The target is a bacterial CYTH domain-containing protein: MNELEVRFELNDERDYNNAISYLEKSYKFKSENKQVDEYFKTKGREFENDEVGSFIYRIRQEDDNRASVFTRKDTIKQGMWSESEIELESEKLEFVRNILQDGFSNIFTISKYRKTYHDALENKTINLDKIDGLGFYLEIEILGDFSKEDYNNFYEKMCREFSFLNSKIETKGYVQLMREKNGRN

The starting design is a minibinder of 67 residues: MDPPGVRVRRRLDVTISPGMTDEQLEEAIRLLMDFPPSPDDGDATISIEVDDNGDVQLIVEYDEDDD

The two are predicted to dock like this:
């Protein structure tokens, strides 16, 4: 089973607030919280983007007493990645950091505020993110067994649904976006 | 030409036996960190279990579409 994802970069806080108003009316609110994501790359590969065959680790901590999450993300093909995750109590994160410190560098720590909405009928999750240092993002994910026609249908449907927002499609991961922002002339 | 705006995530389901000691949990983390995902398009499930000897085992199951 796969998740399809479309991500929009919202132009400003006005579009972020408009997205909230729409989502509160149109979807079921699930949660909101602060996430702190630490990203780790192999030493010597710190500037590698999401090339095929590359991978990155993430430690995610949340401010609402949820379990912490250790994630490995592997880029399988352009636009496709696999994720494996372990939920851990926060006191166990020291084991992960001790294992990582010898071979990996913490390249970015990204803080964001996430609102999550659901539509169980379509198995849809919508994440609305305010990301420190980057801005505002809307992600729509659906879980299922999808054909290639389903990809295009999902893309077009989401573009139409959210066309009232001043936004643009964003396909890059947040680490790459942070790197580009820091390296722009 | 594929749609430029759709990204695809393959989630590897990971299950971990309850009640691991700290040493077993560290070994489980190391096993997961070293496990490269298959480049095939099939789904995989990862189970991390403790056997009867107390040893940590990583078990990978792939979908049966390759007959």
């Amino acid at each position: 089973m796969n998740e399809l994802e479309v991500r929009f970069e919202l132009n400003d806080e006005r579009d972020y607030n408009n997205a909230i108003s729409y989502l509160e009316k149109s979807y079921k609110f699930k949660s909101e919280n602060k996430q702190v994501d630490e990203y780790f790359k192999t030493k010597g590969r710190e500037f590698e983007n999401d090339e095929v065959g590359s991978f990155i680790y993430r430690i995610r901590q949340e401010d609402d007493n949820r379990a912490s999450v250790f994630t490995r993300k592997d880029t399988i093909k352009q636009g496709m990645w696999s994720e494996s995750e372990i939920e851990l109590e926060s006191e166990k994160l020291e084991f992960v950091r001790n294992i990582l410190q010898d071979g990996f560098s913490n390249i970015f720590t990204i803080s964001k505020y996430r609102k999550t909405y659901h539509d169980a009928l379509e198995n849809k999750t919508i994440n609305l993110d305010k990301i420190d240092g980057l801005g505002f993002y809307l992600e729509i994910e659906i879980l299922g067994d999808f054909s290639k026609e389903d990809y295009n249908n999902f893309y077009e449907k989401m573009c139409r649904e959210f066309s009232f927002l001043n936004s643009k499609i964003e396909t890059k991961g947040y680490v790459q976006l942070m790197r580009e922002k820091n390296g722009r002339n | 030409m594929d749609p430029p705006g759709v990204r695809v995530r393959r989630r590897l389901d990971v299950t971990i036996s309850p009640g691991m000691t700290d040493e077993q949990l560290e070994e489980a983390i190391r096993l997961l960190m070293d496990f490269p995902p298959s480049p095939d398009d099939g789904d995989a499930t990862i189970s991390i279990e403790v056997d009867d000897n107390g040893d940590v085992q990583l078990i990978v199951e792939y979908d049966e579409d390759d007959d």

The site has two main parts. The binder's first strand pairs with target strands around E3 to E5 and W81 to E83, a surface rich in glutamate. The binder's first helix lies against a largely hydrophobic patch that includes target F70, I86, F95 and I99. All structures and outcomes here are computed predictions, with no experiment behind them. Each candidate is built from the best design so far, called the template, and compared with it.

With R to V at position 7, the binder may well bind the target just as before. In the first strand, binder R7 forms a salt bridge with target E5 and touches W81 and T171, but also sits near the target's own R7. Valine keeps the backbone hydrogen bond to E5 and the contact with W81. Losing an attraction and a repulsion together may roughly cancel out. The template stays.

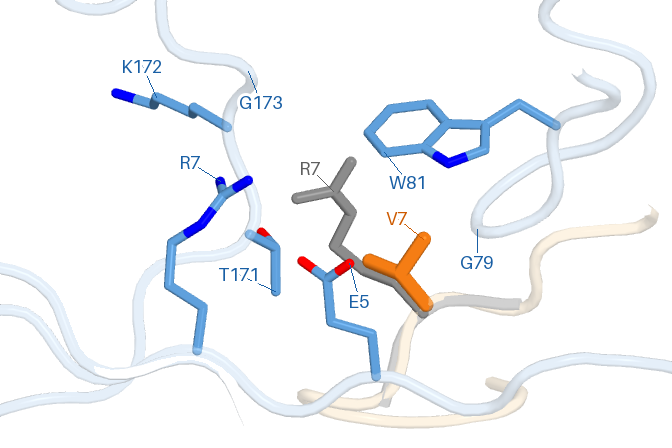
R to V at position 7, with the old side chain in gray, the new in orange, and target residues including E5, R7 and W81 in blue. These views use one predicted model apiece and draw its polar contacts as dashes; only those that persist from model to model count as bonds in the text.

V to Y at position 8, R to K at position 11 and V to M at position 14 together make a likely poorer binder than the template. In the template's strand, V8 nestles among target N2, L4, M80 and Y151, R11 pairs with E83, and V14 touches S84. The candidate cannot be placed reliably on the target. Tyrosine may be too bulky for the V8 site, but no substitution can be singled out.

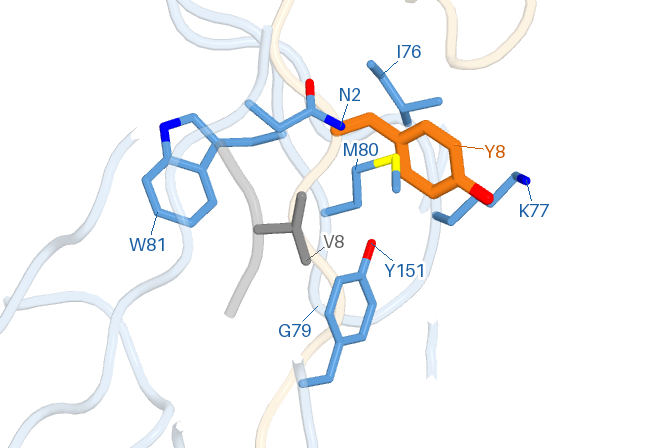
V to Y at position 8, overlaid on the template's pose near target N2, M80 and Y151.

For L to I at position 12, the predicted verdict against the template is far better. Both residues make a backbone hydrogen bond with target E83 and rest against S84, so the local contacts do not explain the gain. Isoleucine branches close to the backbone and favors strands, which may steady the pairing. Elsewhere, binder V14, P36 and P39 gain contacts with target I86, R72 and D74, while the bridge from binder R11 to E83 is among the losses. This candidate becomes the template.

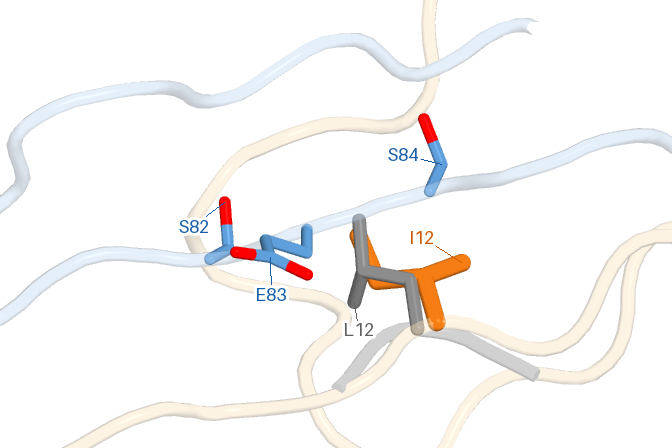
L to I at position 12, beside target S82, E83 and S84.

Judged against the template, the candidate with G to D at position 5, R to N at position 10 and P to A at position 39 has a far looser predicted hold. The loop aspartate presses against target Y155 and I169, which glycine only grazed. Binder N10 keeps the strand pairing, while A39 loses target D74 and only brushes I76. A charge beside hydrophobic residues could be costly, though the effects are not separated here.

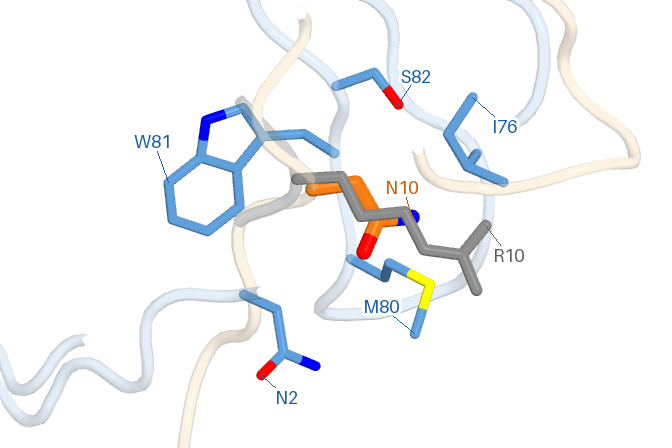
R to N at position 10, near target M80, W81 and S82.

The predicted outcome of R to K at position 9 is a loss of binding. Lysine preserves this strand position's salt bridges to target E3 and E83 and its contact with W81, but no longer reaches E141. Its shorter reach may contribute, although binder P36 and P39 also lose contacts, so the missing bridge need not be the cause.

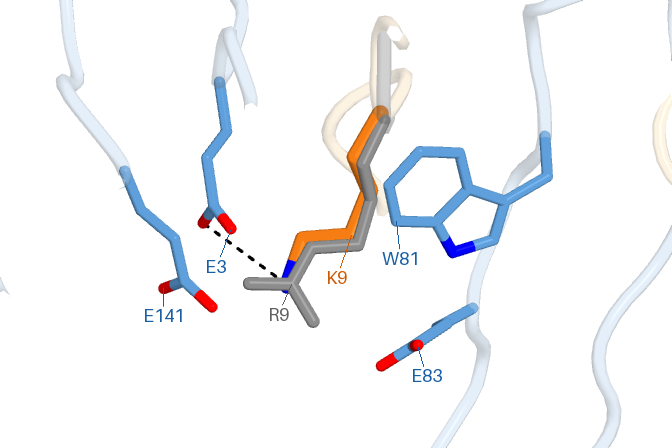
R to K at position 9, among target E3, W81, E83 and E141.

With R to N at position 10 alone, the binder is expected to bind much as before. Either residue makes backbone hydrogen bonds with target W81 and E83 and lies against S82. The position seems to work mainly through its backbone, with little need for a positive charge. The template is unchanged.

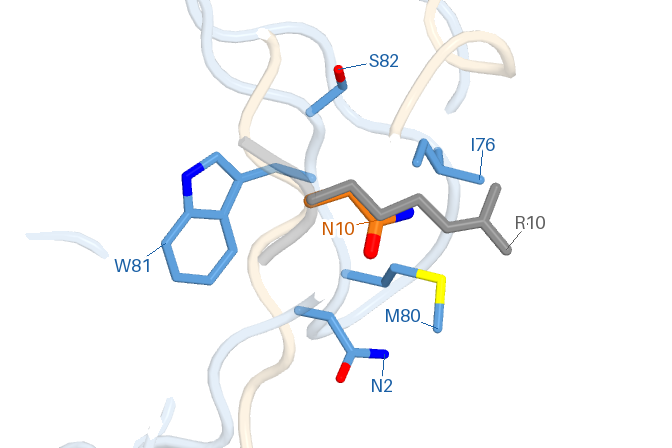
R to N at position 10, with target N2, W81 and S82 nearby.

D to P at position 2, R to G at position 9 and R to I at position 30 give a binder likely on par with the template. Glycine keeps the backbone bond to target E3 but gives up the salt bridges to E3, E83 and E141. The loop proline gains contact with target G79 and Y151, and in the helix I30 touches I99 as arginine did. Gains may be offsetting losses, and none of these substitutions is kept.

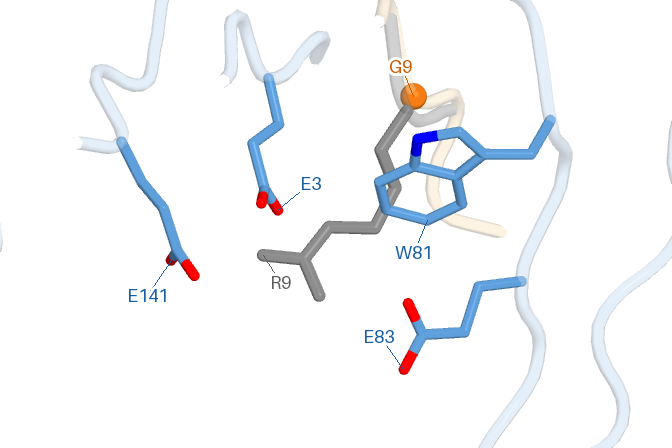
R to G at position 9, facing target E3, W81, E83 and E141.

For G to L at position 5, the prediction comes out worse than for the template. Glycine only skims the target around Y155, I169 and T171. Leucine leans on Y155, and the neighboring binder prolines P3 and P4 pick up contacts too. Added contact is not always a benefit: a side chain here may push the loop out of a shape that glycine allows.

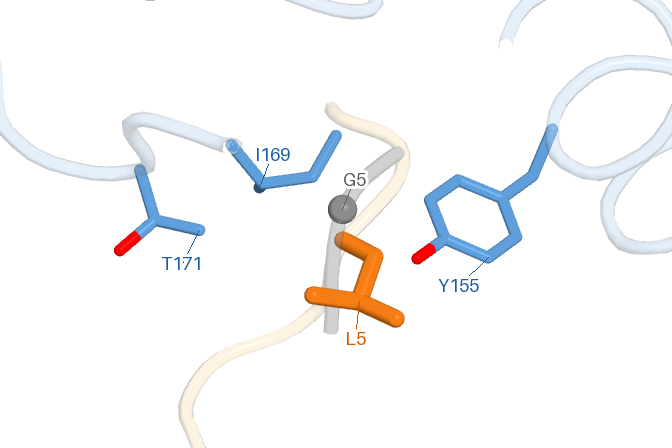
G to L at position 5, near target Y155, I169 and T171.

Judged against the template, the candidate with R to S at position 7 has a looser modelled hold. Serine retains the backbone bond to target E5 and contact with W81, but loses the E5 salt bridge and T171, and binder R11 loses its bridge to E3. Valine shed the same position 7 contacts without penalty in the earlier template, so serine's small size and weaker preference for strands may be the difference.

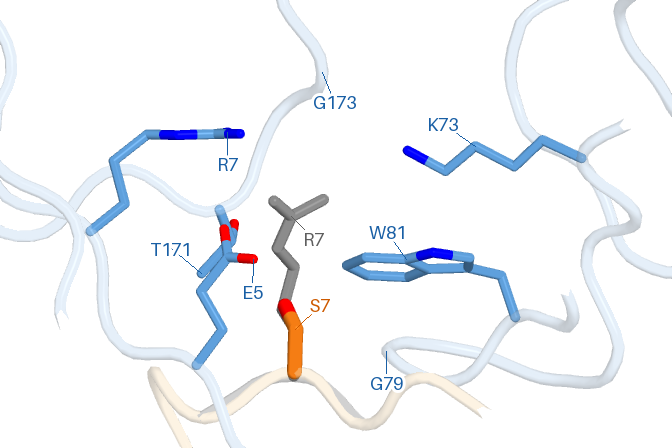
R to S at position 7, beside target E5, R7, W81 and T171.

The computed outcome of G to R at position 5 is a large loss of binding. Despite its length, arginine makes only glancing contact with target T171, and binder P39 loses D74. The contacts say little about why the loss is so large, but it fits a loop that needs glycine's small size or flexibility.

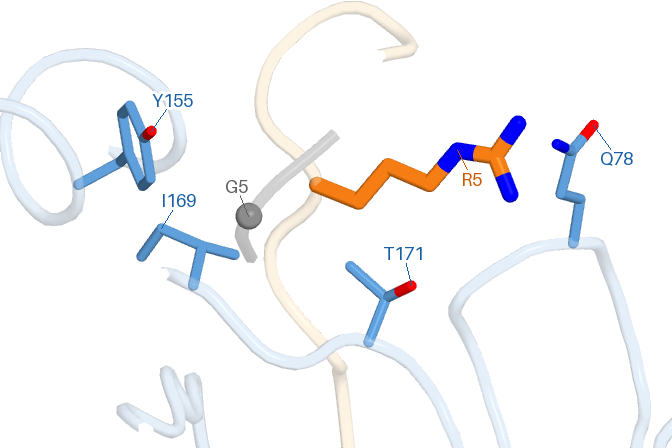
G to R at position 5, near target Q78, Y155, I169 and T171.

With V to N at position 8, the binder may well bind the target far less avidly. Asparagine keeps the backbone bonds to target G79 and W81 and even adds hydrogen bonds to N2 and Y151. However, it puts a polar amide against L4 and M80, where valine offered a hydrophobic surface. The new bonds probably fail to repay the cost of stripping water from that amide.

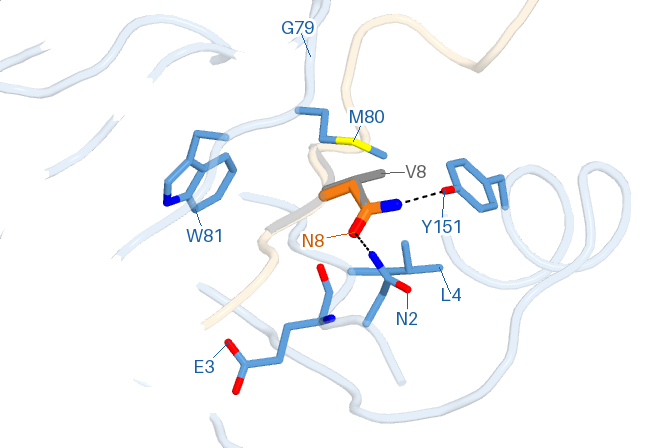
V to N at position 8, among target N2, L4, M80 and Y151.

G to D at position 5, R to K at position 9 and R to N at position 10 yield a binder predicted to be far poorer than the template. Binder D5 meets target Y155, K9 falls short of E141, and N10 adds a hydrogen bond to N2. Lysine was already unfavorable alone, and every replacement of G5 has accompanied a loss, so both may contribute.

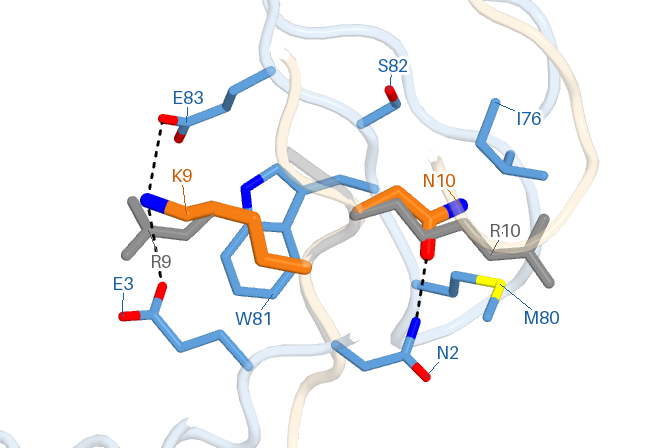
R to K at position 9 and R to N at position 10, near target N2, E3, W81 and E83.

For R to A at position 7, L to I at position 32 and D to L at position 43, the computed verdict is far worse. Alanine loses the salt bridge to target E5 and contact with T171. In the helix, I32 touches target I86 as leucine did, while loop residue L43 settles against M1. The strand gains backbone bonds to target E85, but binder P36 and P39 lose contacts. The small residue at position 7 is a plausible but unproven cause.

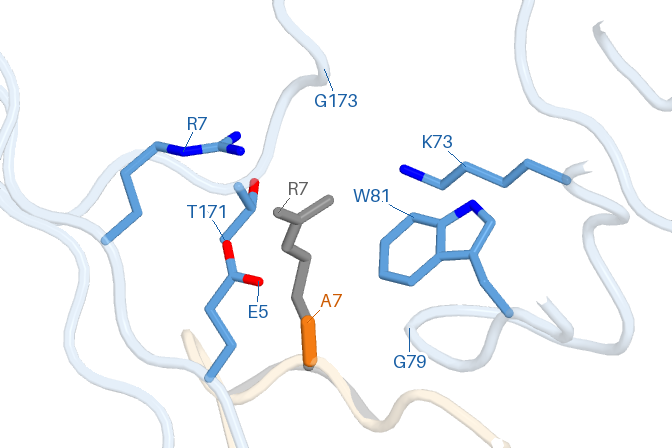
R to A at position 7, beside target E5, R7, W81 and T171.

Against the template, the candidate with R to Q at position 7, R to K at position 9 and P to A at position 39 has a looser predicted grip. Glutamine touches target G79, W81 and T171 but cannot form a salt bridge with E5. Binder K9 again misses E141, and A39 loses D74. The lysine alone could account for a loss, which leaves the other effects uncertain.

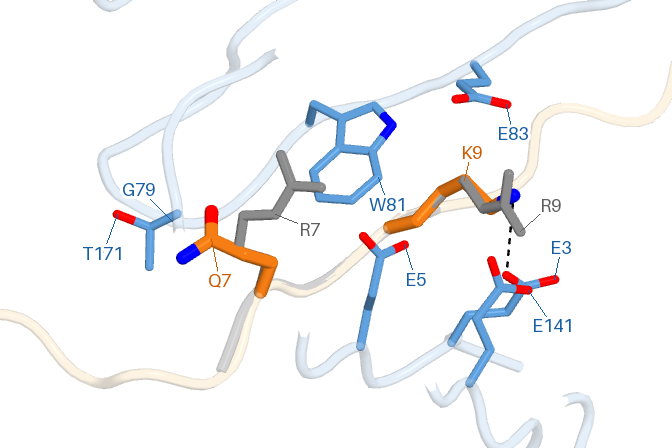
R to Q at position 7 and R to K at position 9, near target E3, E5, W81 and E83.

The expected outcome of L to K at position 25 is a large loss of binding. From the binder's helix, L25 fits against target L88, K92 and F95. Lysine would bring a charge into this mostly hydrophobic contact, close to the like charge of K92. That is a likely explanation, although the candidate gives no dependable bound structure to inspect.

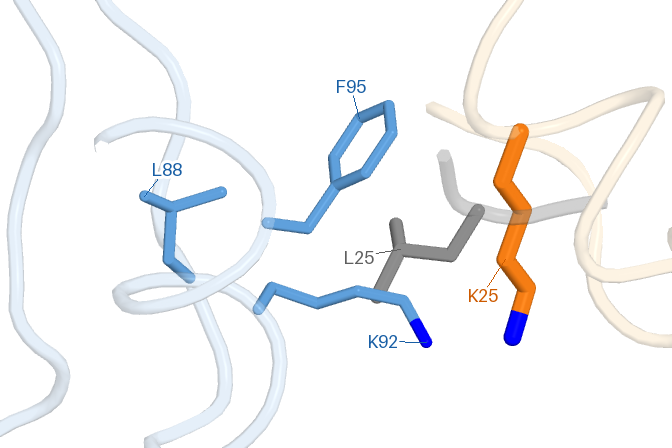
L to K at position 25, with target L88, K92 and F95.

With D to S at position 22, the binder may well bind far less avidly. Binder D22, about a helical turn from L25, forms a salt bridge with target K92 and touches F95. Serine cannot supply that charge, and again the binder's placement becomes uncertain. The bridge may help to anchor this end of the helix.

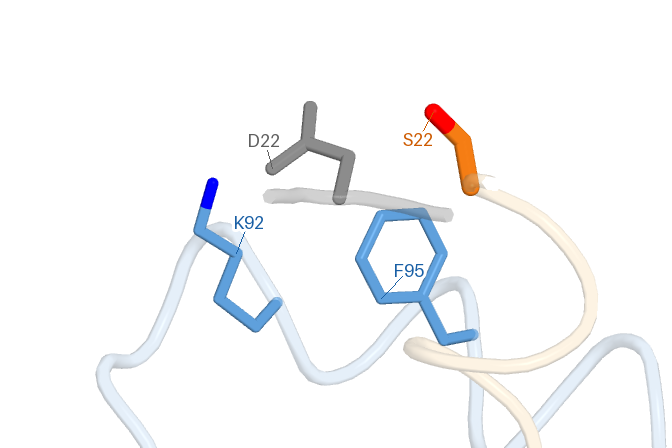
D to S at position 22, overlaid on the template's pose beside target K92 and F95.

R to K at position 9, R to N at position 10 and L to F at position 32 make a likely better binder than the template. Where leucine touched only target I86, the broad phenylalanine ring also reaches F70, T71, R72, S84 and E85. Binder N10 adds a hydrogen bond to S82, and K9 keeps its bridges to E3 and E83 but not E141. Binder I12 and V14 gain backbone bonds to target E85, while L25 loses L88. Since K9 alone was unfavorable and N10 neutral, the ring is a plausible source of the gain, but it is not tested alone. All three substitutions enter the template.

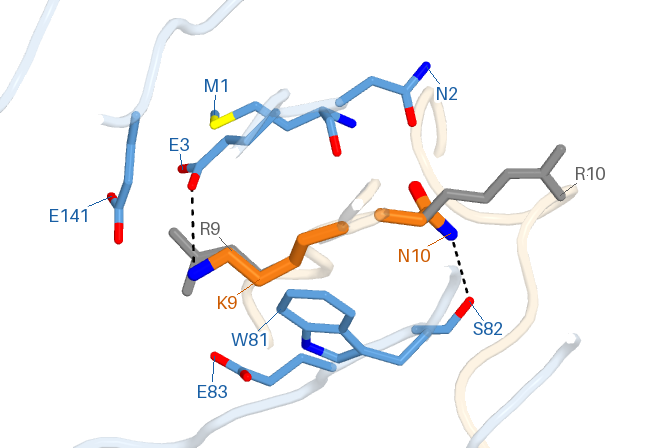
R to K at position 9 and R to N at position 10, near target E3, S82, E83 and E141.

For D to A at position 2, predicted binding is about equivalent to the template's. The aspartate has no stable partner on the target, and alanine only brushes Q78, G79 and Y151. Neither residue seems to contribute much from this loop position, and the template stays.

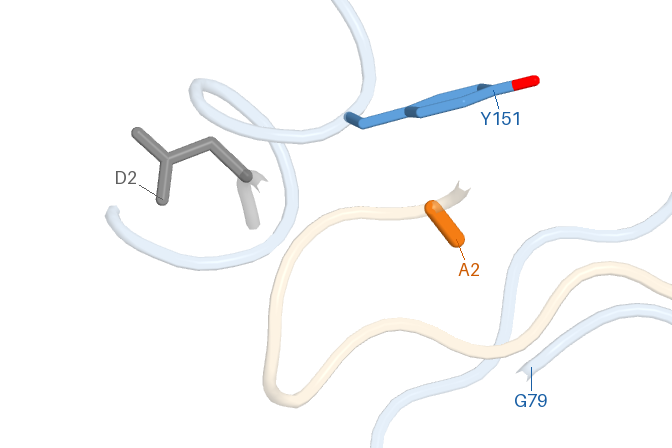
D to A at position 2, with the template overlaid on the new pose near target G79 and Y151.

The best design overall carries K9, N10, I12 and F32. It has a confidently modelled interface and is predicted to bind far better than the starting design: MDPPGVRVKNRIDVTISPGMTDEQLEEAIRLFMDFPPSPDDGDATISIEVDDNGDVQLIVEYDEDDD

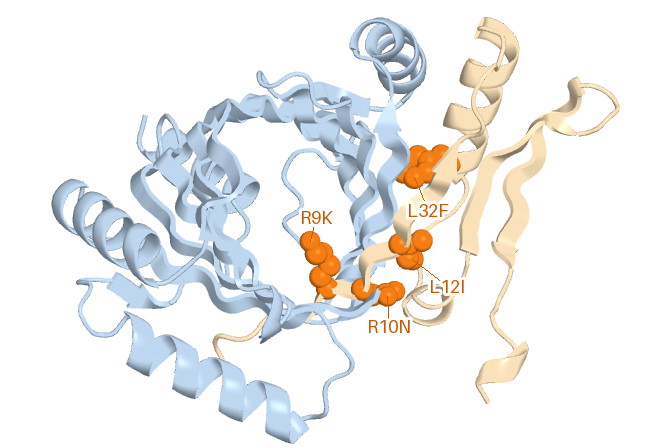
The final complex, with the target in pale blue, the binder in pale orange and side chains that differ from the start as orange spheres.

Against this target, the predictions favor a binder strand, from positions 7 to 14, whose backbone pairs with target M1 to E5 and G79 to E85. They prefer isoleucine to leucine at position 12 and a compact hydrophobic residue, valine, at position 8. Position 7 suits arginine, with valine tolerated in the starting design, and position 10 accepts arginine or asparagine. At position 9, a positive charge complements the target's glutamates. Arginine beats lysine in a direct comparison, although lysine and even glycine are tolerated in some combinations.

In the helix, the predictions favor aspartate at position 22 opposite target K92 and leucine at position 25 against F95. Binder I29 and M33, which are never varied, cover the patch around target F70 and I99. Phenylalanine at position 32, in company with K9 and N10, spreads the helix's contact across the target's strands. The changes to avoid are replacing glycine at position 5, shrinking position 7 to a residue such as serine, making position 8 polar, removing the charge at position 22 and adding one at position 25.